# An antibody Fv against a Giardia POLO box domain

The starting design is an antibody Fv whose heavy chain (HC) and light chain (LC) meet around a loop in the POLO box domain of the serine/threonine-protein kinase PLK from Giardia intestinalis. All structures and binding outcomes here come from computation, not experiment.

Target: FLKKWKLYDDGTLCLLFNTKVFQVNFADHSKVVVAHRSVTFMSEKREIYTYPSEYLKDDRFSFKELRRRVDRARKYYEIIKA

Starting design: VH: QVQLVQSGAEVKKPGASVKVSCKASGYTFTDYKLHWVRQAPGQGLEWMGYIDPDDGKTKYAQNFQDRVTMTRDTSISTAYMELSRLRSDDTAVYYCAREISPHRLQPKFGYWGQGTTVTVSS VL: DIVMSQSPSSLSASVGDRVTITCKSSQSLLYSVDNKNYLAWYQQKPGKSPKLLIYWASTRESGVPDRFSGSGSGTDFTLTISSLQPEDFATYYCQQSYKGFTFGQGTKLEIK

Backbone model:
């Protein structure tokens, strides 16, 4: 169930679900979904990538686009959760 | 189309330094870590370290920590490995290597430079 | 550091033979987060750079023939070539990437 949402002027849409899943639809039509133990990125080319959240803490994991998208999503989450 | 082209062979005396270059082409240089691996004559492969070209962060193998410096110049898509205080047992072929995909946790060295022979003789 | 030991150091075999190379690590390579073994196998021919064959202990890299297979978990790993071809005579290395990066000392596979 959708708990909270916000549409920003640049076309970015943030969705916070009651399960604590957080989704960001970016203006370029890419998306990121941050769930309890996983993260999913959908690129603007419809490529889907899903990883354990623990990978983001591991220096061996070098998917920089995913890291940038997750970092942006976390900044939106801090704004919206209030 | 991914290419890693290394600088030419070097002959050095003990106590000198050597700097080997690795020019990358066919991909976005800053998206992938570059590793350095050496192979002494008749011996196996030895990992030396890596550089992340995006931010210049490095990680070195323990036995090279005090003698190796890895750098890069993003404007010419080139990585460098410098080894100081050379000894005769540093005689080896030095390779640069790139991971195949940044989307996996296990690094896979799928693209290798042609190798640079460094000879250290007294 | 994780130490990697290969056996045998060298092996003579004929075309069509089945060969097995083993690799032992001083620590488990199994990562509990993804349940994968961080062990790879490389092939190297004289004068050439290494070529990746197997990653995650048992997954073949794209373009690698089916006769190459990897098995094992934890600390004990095996590369098997089910029917040797003339192009398979080379040196084979295992490599861990669980904690740092360490290669085995190599196994030279020669024609009998």
């Amino acid at each position: 169930f959708l708990k909270k949402w916000k549409l920003y002027d640049d076309g970015t849409l943030c969705l916070l679900f009651n399960t604590k899943v957080f989704q960001v639809n970016f203006a370029d039509h890419s998306k990121v979904v941050v769930a309890h133990r996983s993260v999913t990125f959908m690129s603007e080319k419809r490529e889907i990538y899903t990883y354990p959240s623990e990978y983001l803490k591991d220096d061996r994991f070098s998917f920089k686009e995913l890291r940038r998208r997750v970092d942006r999503a976390r900044k939106y989450y801090e704004i919206i959760k209030a | 189309q991914v290419q890693l082209v290394q600088s030419g062979a070097e002959v050095k005396k003990p106590g000198a330094s050597v700097k080997v270059s690795c020019k990358a082409s066919g991909y976005t240089f800053t998206d992938y870590k570059l590793h350095w691996v050496r192979q002494a004559p008749g011996q196996g492969l030895e990992w030396m370290g890596y550089i992340d070209p995006d931010d210049g962060k490095t990680k070195y193998a323990q036995n090279f920590q005090d003698r190796v410096t890895m750098t890069r110049d993003t404007s010419i898509s080139t990585a460098y490995m410098e080894l100081s205080r050379l000894r005769s047992d540093d005689t080896a072929v030095y390779y640069c290597a790139r991971e195949i995909s940044p989307h996996r946790l296990q690094p896979k060295f799928g693209y290798w430079g042609q190798g640079t022979t460094v000879t250290v003789s007294s | 550091d994780i130490v990697m030991s290969q056996s045998p150091s060298s092996l003579s075999a004929s075309v069509g033979d089945r060969v097995t190379i083993t690799c032992k690590s001083s620590q488990s390579l199994l990562y509990s987060v993804d349940n994968k073994n961080y062990l790879a196998w490389y092939q190297q021919k004289p004068g050439k750079s290494p070529k990746l064959l197997i990653y995650w202990a048992s997954t073949r890299e794209s373009g690698v023939p089916d006769r190459f297979s990897g098995s094992g978990s934890g600390t004990d790993f095996t590369l098997t070539i089910s029917s040797l071809q003339p192009e398979d005579f080379a040196t084979y290395y295992c490599q861990q990437s669980y904690k740092g990066f360490t290669f085995g000392q190599g196994t030279k596979l020669e024609i009998k």

Numbering is sequential along each chain. Binder residues carry HC or LC, and unprefixed residues are the target's.

The target loop spans D58 to F63. In CDR-H3, HC P102 pairs with the F63 backbone, HC H103 lies against Y49 and F63, and HC L105 nestles among Y55, D58, R60 and F61. On the flanks, HC D52 forms a salt bridge with K64, and LC D34 hydrogen-bonds to Y55. Each variant is compared with the baseline, the best design so far.

## The flanks and the aromatic patch

How does HC D52W, in CDR-H2, rate as a change to binding?

Result: Harmful, most likely, by prediction. Tryptophan rests against S62 and K64 but gives up the salt bridge. Nearby aspartates form new bridges, apparently without making up for this and two hydrogen bonds lost elsewhere.

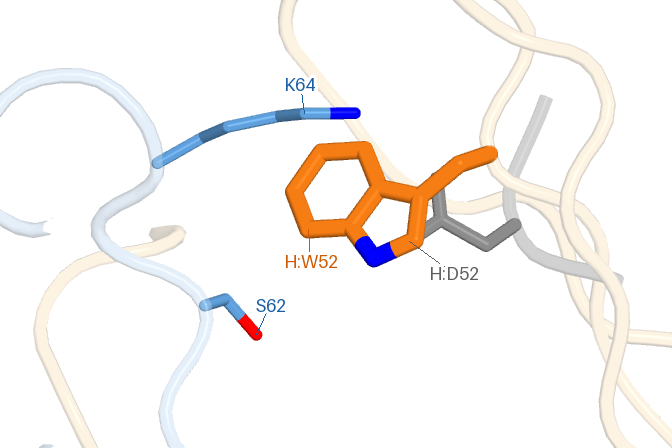
HC D52W beside S62 and K64, with the old side chain gray, the new one orange and target residues blue. In every panel, a dashed line is a polar contact in that particular model; some don't hold up in repeat predictions, and the text doesn't count them.

Would HC H103I bind better or worse than the baseline?

Result: Neither; it is predicted to bind about the same. Isoleucine keeps the packing against Y49 and F63 and the backbone hydrogen bond to Y51, so the histidine ring seems dispensable. The baseline stands.

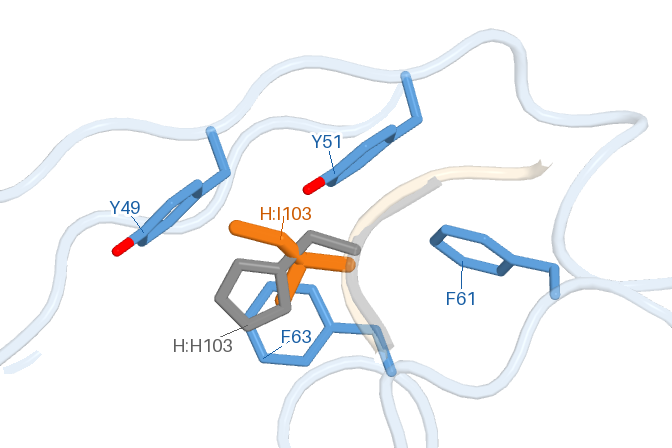
HC H103I with Y49, Y51, F61 and F63.

Would HC Y50D, HC E99N, HC H103L and LC Y98W together change binding?

Result: Yes, it is predicted to be far weaker. The original residues supply the Y49 and F63 packing, backbone hydrogen bonds to Y51 and R60, and glancing contacts with D59 and S62. The variant cannot be placed reliably, and no single substitution can be blamed.

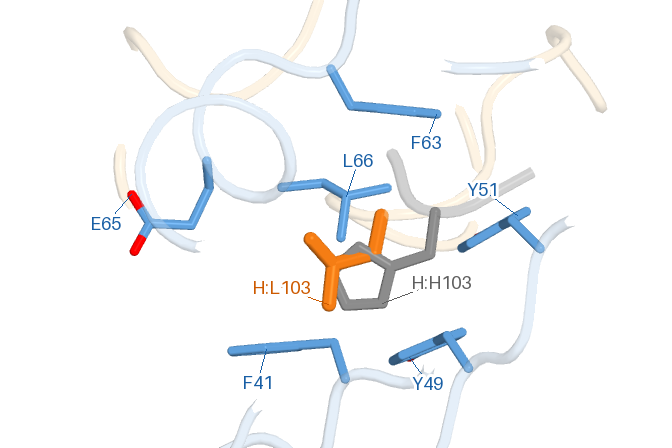
HC H103L near Y49, Y51 and F63, with the old binder overlaid on the new pose.

How does LC D34I, in CDR-L1, rate?

Result: Very harmful to predicted binding. Aspartate both touches and hydrogen-bonds to Y55, whereas isoleucine's side chain cannot hydrogen-bond. Y55 may need a polar partner, though the variant's placement is too uncertain to confirm this.

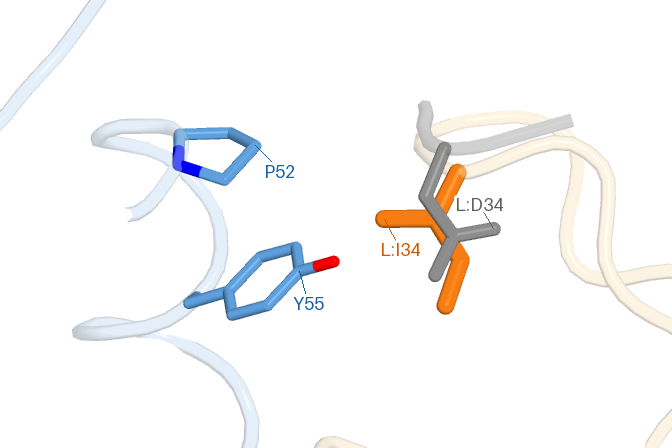
LC D34I with P52 and Y55.

## CDR-H3 and CDR-L3 around the target loop

Would HC H103R, HC L105P and LC Y98L together bind better or worse?

Result: Worse than the baseline, by prediction. The replaced residues contact the aromatic patch and both flank and touch the target loop. With no dependable structure for the variant, the cause stays open.

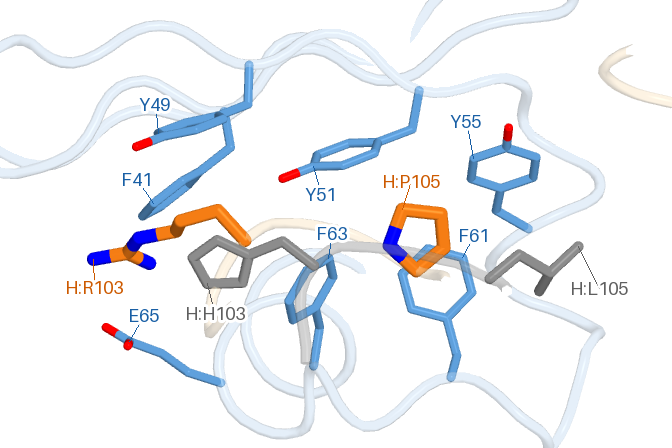
HC H103R and HC L105P near Y49, Y55, F61 and F63.

Would LC Y98N alone bind any differently?

Result: Yes, more strongly in the model, and it becomes the baseline. Asparagine keeps the backbone hydrogen bond to R60, while HC P102 gains one with S62 and LC Y38 loses its R60 packing. A smaller side chain may let the loops settle differently.

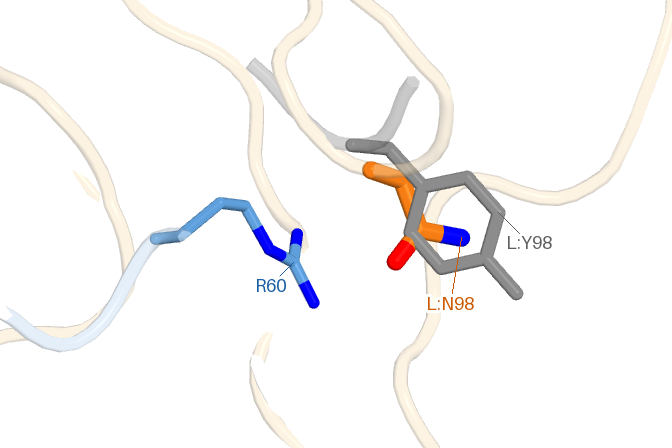
LC Y98N with R60.

How do HC H103R, HC R104H, HC L105P and LC F101Y rate together?

Result: Beneficial to predicted binding, and all four carry forward. HC R103 keeps the aromatic packing and adds a hydrogen bond to Y49, as suits a long chain with a polar tip. HC P105 touches the same four residues as leucine and may stiffen the loop. HC H104 and LC Y101 only graze the target, and LC Y38 regains R60. Two of these substitutions appeared in an earlier losing variant, so context seems to matter.

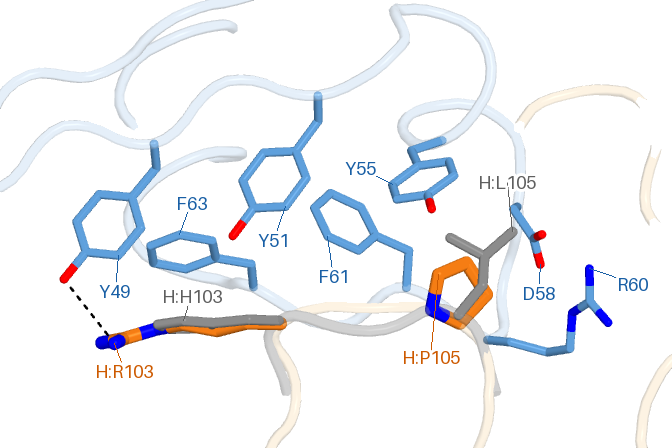
HC L105P and HC H103R with Y49, Y55, D58, R60, F61 and F63.

Would HC R103W bind better or worse?

Result: Far worse than the baseline, the model predicts. Arginine hydrogen-bonds to Y49 and lies against Y49 and F63, while the tryptophan variant finds no trustworthy placement. Its rigid double ring may be too bulky here.

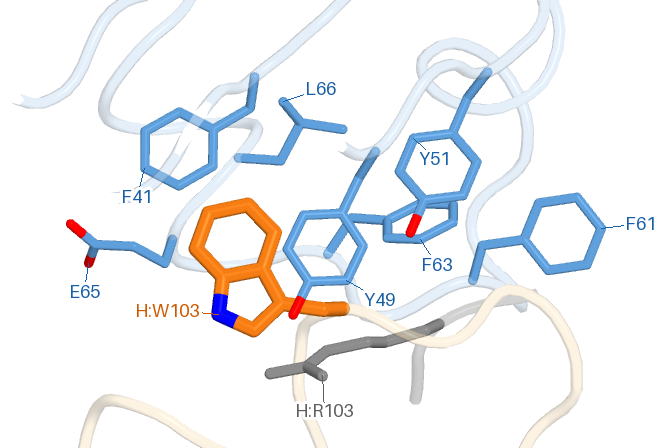
HC R103W near F41, Y49, Y51 and F63.

## The rim and the loops it surrounds

Would HC T58A, HC E99G and HC K108A together change binding?

Result: Yes, predicted binding strengthens, and this becomes the baseline. None of these positions steadily touches the target, before or after, so the effect looks indirect. Salt bridges appear from HC D54 to R68 and from HC K59 to D59, and HC Q106 pairs with the R60 backbone. Backbone hydrogen bonds from HC T30 to K64 and LC N98 to R60 disappear.

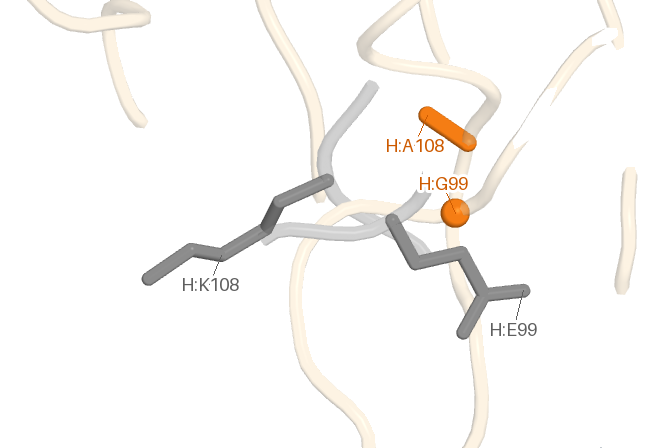
HC E99G and HC K108A, with no target residue close enough to draw.

How do HC D31Y, HC P102L, HC Q106Y and LC Y31F rate together?

Result: Very harmful to modelled binding. The three HC positions keep their glancing or backbone contacts. LC F31 still lies against Y55 but lacks the hydroxyl that bonded to D58. HC D54 also switches its bridge from R68 to K64, and HC R103 loses its Y49 hydrogen bond, so the hydroxyl is only one suspect.

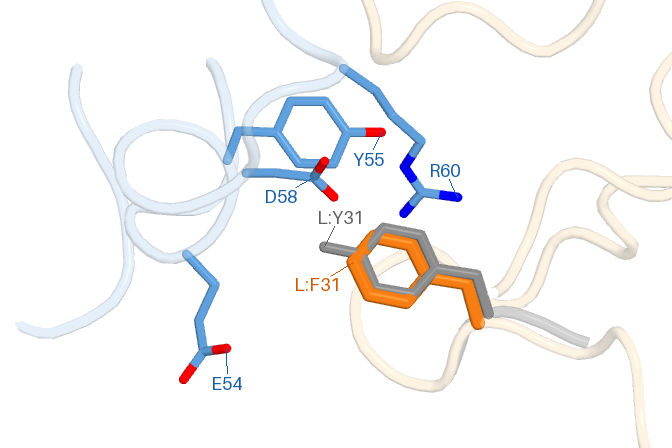
LC Y31F with E54, Y55, D58 and R60.

Would LC K99S bind better or worse?

Result: Neither; predicted binding is about the same, and the baseline stands. Neither side chain makes steady target contact from this CDR-L3 position.

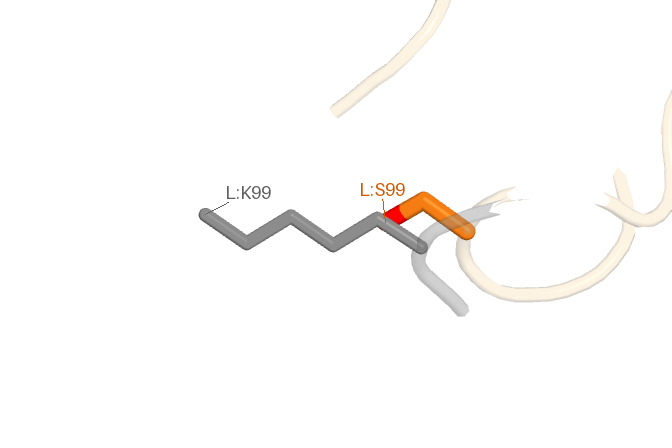
LC K99S, with no target residue close enough to draw.

Would HC K33R, HC R103H, HC H104L and LC N98Y together bind any differently?

Result: Yes, more weakly, by prediction. HC R33 keeps the bond to the D59 backbone, and HC L104 and LC Y98 remain marginal, but HC H103 lacks the Y49 hydrogen bond. The R68 bridge and F63 backbone pairing also go, losses that seem to outweigh a new bridge from HC D55 to K64.

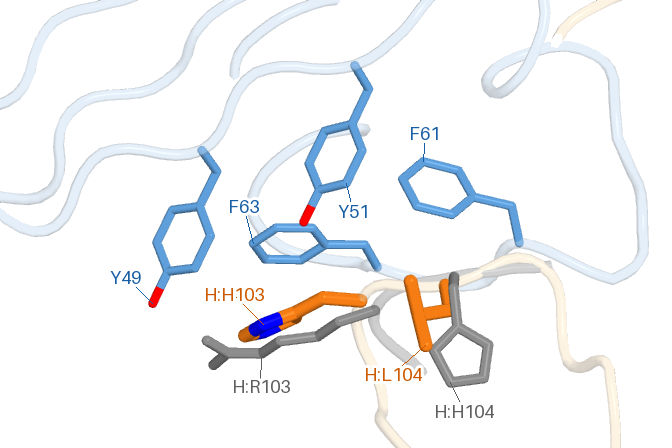
HC R103H and HC H104L with Y49, Y51, F61 and F63.

## CDR-H2 and the central loops

How does HC D52Q rate?

Result: Harmful to predicted binding. Neutral glutamine loses the K64 bridge and makes no steady contact. Other HC residues engage K64, but HC D54 leaves R68 as it does so. The charge at HC position 52 may hold this arrangement together.

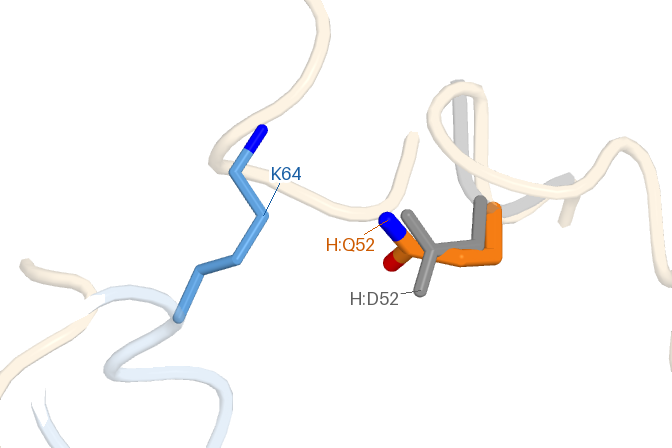
HC D52Q with K64.

Would HC H104R, HC P105L, LC N98Y and LC Y101F together bind better or worse?

Result: Far worse than the baseline, in the model. These returns to starting residues change little locally: HC L105 keeps proline's four partners, and LC Y98 regains its backbone bond to R60. The cost may lie elsewhere, since the R68 bridge and the hydrogen bonds from HC Y50 to D59 and HC R103 to Y49 all vanish.

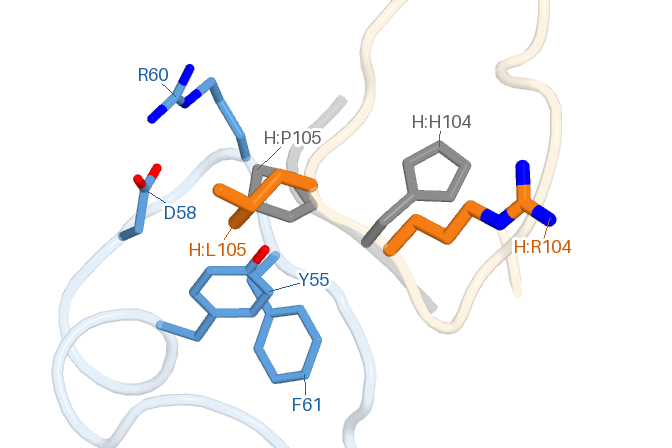
HC P105L and HC H104R with Y55, D58, R60 and F61.

Would HC Y50N bind any differently?

Result: No, essentially no differently by prediction, so the baseline stands. The shorter asparagine loses tyrosine's hydrogen bond to D59, which suggests that bond contributes little.

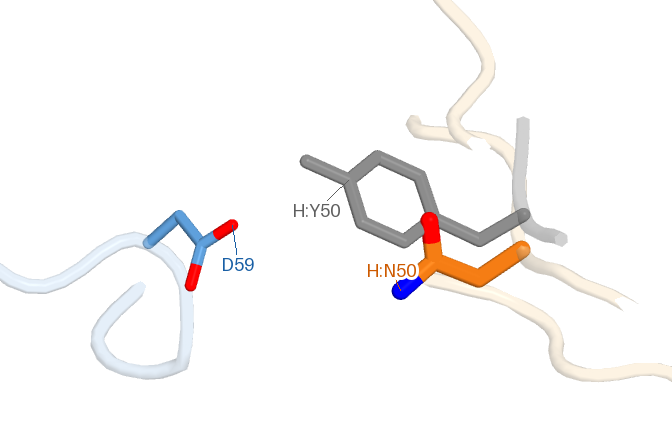
HC Y50N with D59.

How does HC R103N rate?

Result: Slightly harmful to computed binding. Asparagine keeps the F63 packing and the backbone bond to Y51 but loses both contacts with Y49. Arginine's reach appears to offer a modest advantage.

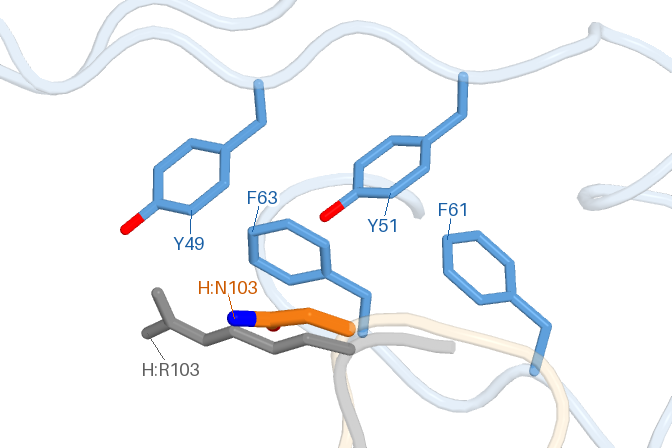
HC R103N with Y49, Y51, F61 and F63.

Would HC P107V bind better or worse?

Result: Slightly better than the baseline by prediction, and it carries forward. Neither residue steadily touches the target, and HC Y50 loses its D59 bond, so the contacts do not explain the gain.

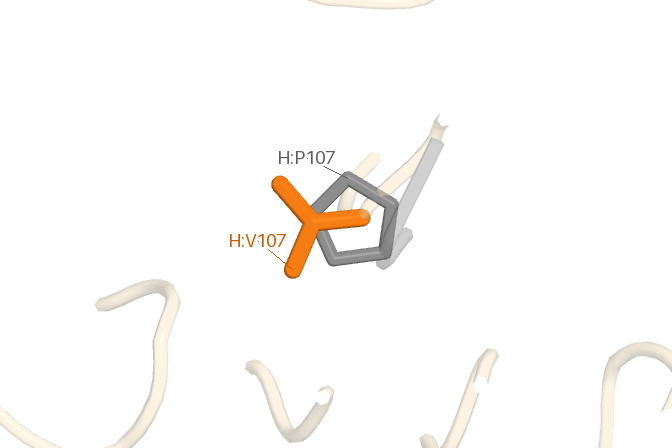
HC P107V, with no target residue close enough to draw.

Would HC D52Q change binding on this new baseline?

Result: Yes, it is again predicted to weaken. Glutamine only brushes S62 and K64 where aspartate made a salt bridge. HC D54 also loses its K64 packing, and HC R103 its Y49 hydrogen bond.

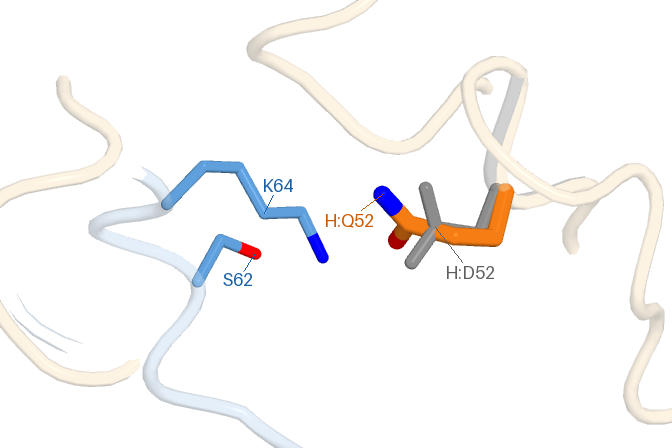
HC D52Q with S62 and K64.

## The whole interface

The best design overall carries HC T58A, HC E99G, HC H103R, HC R104H, HC L105P, HC P107V, HC K108A, LC Y98N and LC F101Y. It is predicted to bind far better than the start, with a confidently modelled interface.

Final design: VH: QVQLVQSGAEVKKPGASVKVSCKASGYTFTDYKLHWVRQAPGQGLEWMGYIDPDDGKAKYAQNFQDRVTMTRDTSISTAYMELSRLRSDDTAVYYCARGISPRHPQVAFGYWGQGTTVTVSS VL: DIVMSQSPSSLSASVGDRVTITCKSSQSLLYSVDNKNYLAWYQQKPGKSPKLLIYWASTRESGVPDRFSGSGSGTDFTLTISSLQPEDFATYYCQQSNKGYTFGQGTKLEIK

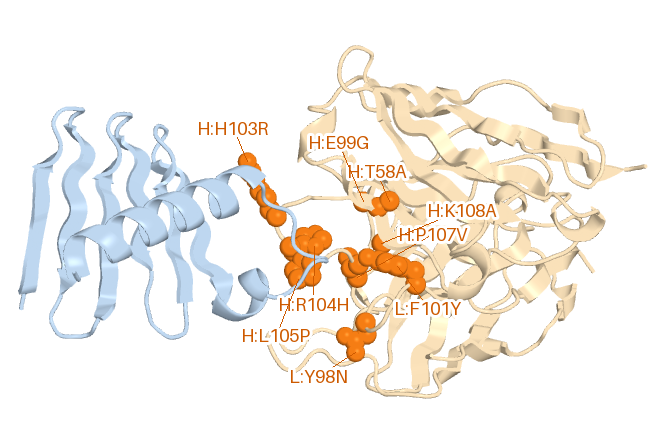
The final complex, with the target pale blue, the binder pale orange and side chains that differ from the start as orange spheres.

What does this target want from a binder? The predictions favor aspartate on both flanks: HC D52 for K64, supported by HC D54 at R68, and LC D34 for Y55. At HC position 103 they favor arginine, which can lie against Y49 and F63 while hydrogen-bonding to Y49.

Along the target loop, the favored design uses the backbones of HC P102 and HC Q106, compact packing from HC P105, lysines HC K33 and HC K59 at D59, and the LC Y31 hydroxyl at D58, although none of these is tested alone. Asparagine is preferred to tyrosine at LC position 98, and smaller side chains at HC positions 58, 99 and 108 help as a group.

The predictions argue against removing the charge of HC D52, putting isoleucine at LC position 34 or tryptophan at HC position 103, and reverting the CDR-H3 and CDR-L3 substitutions together.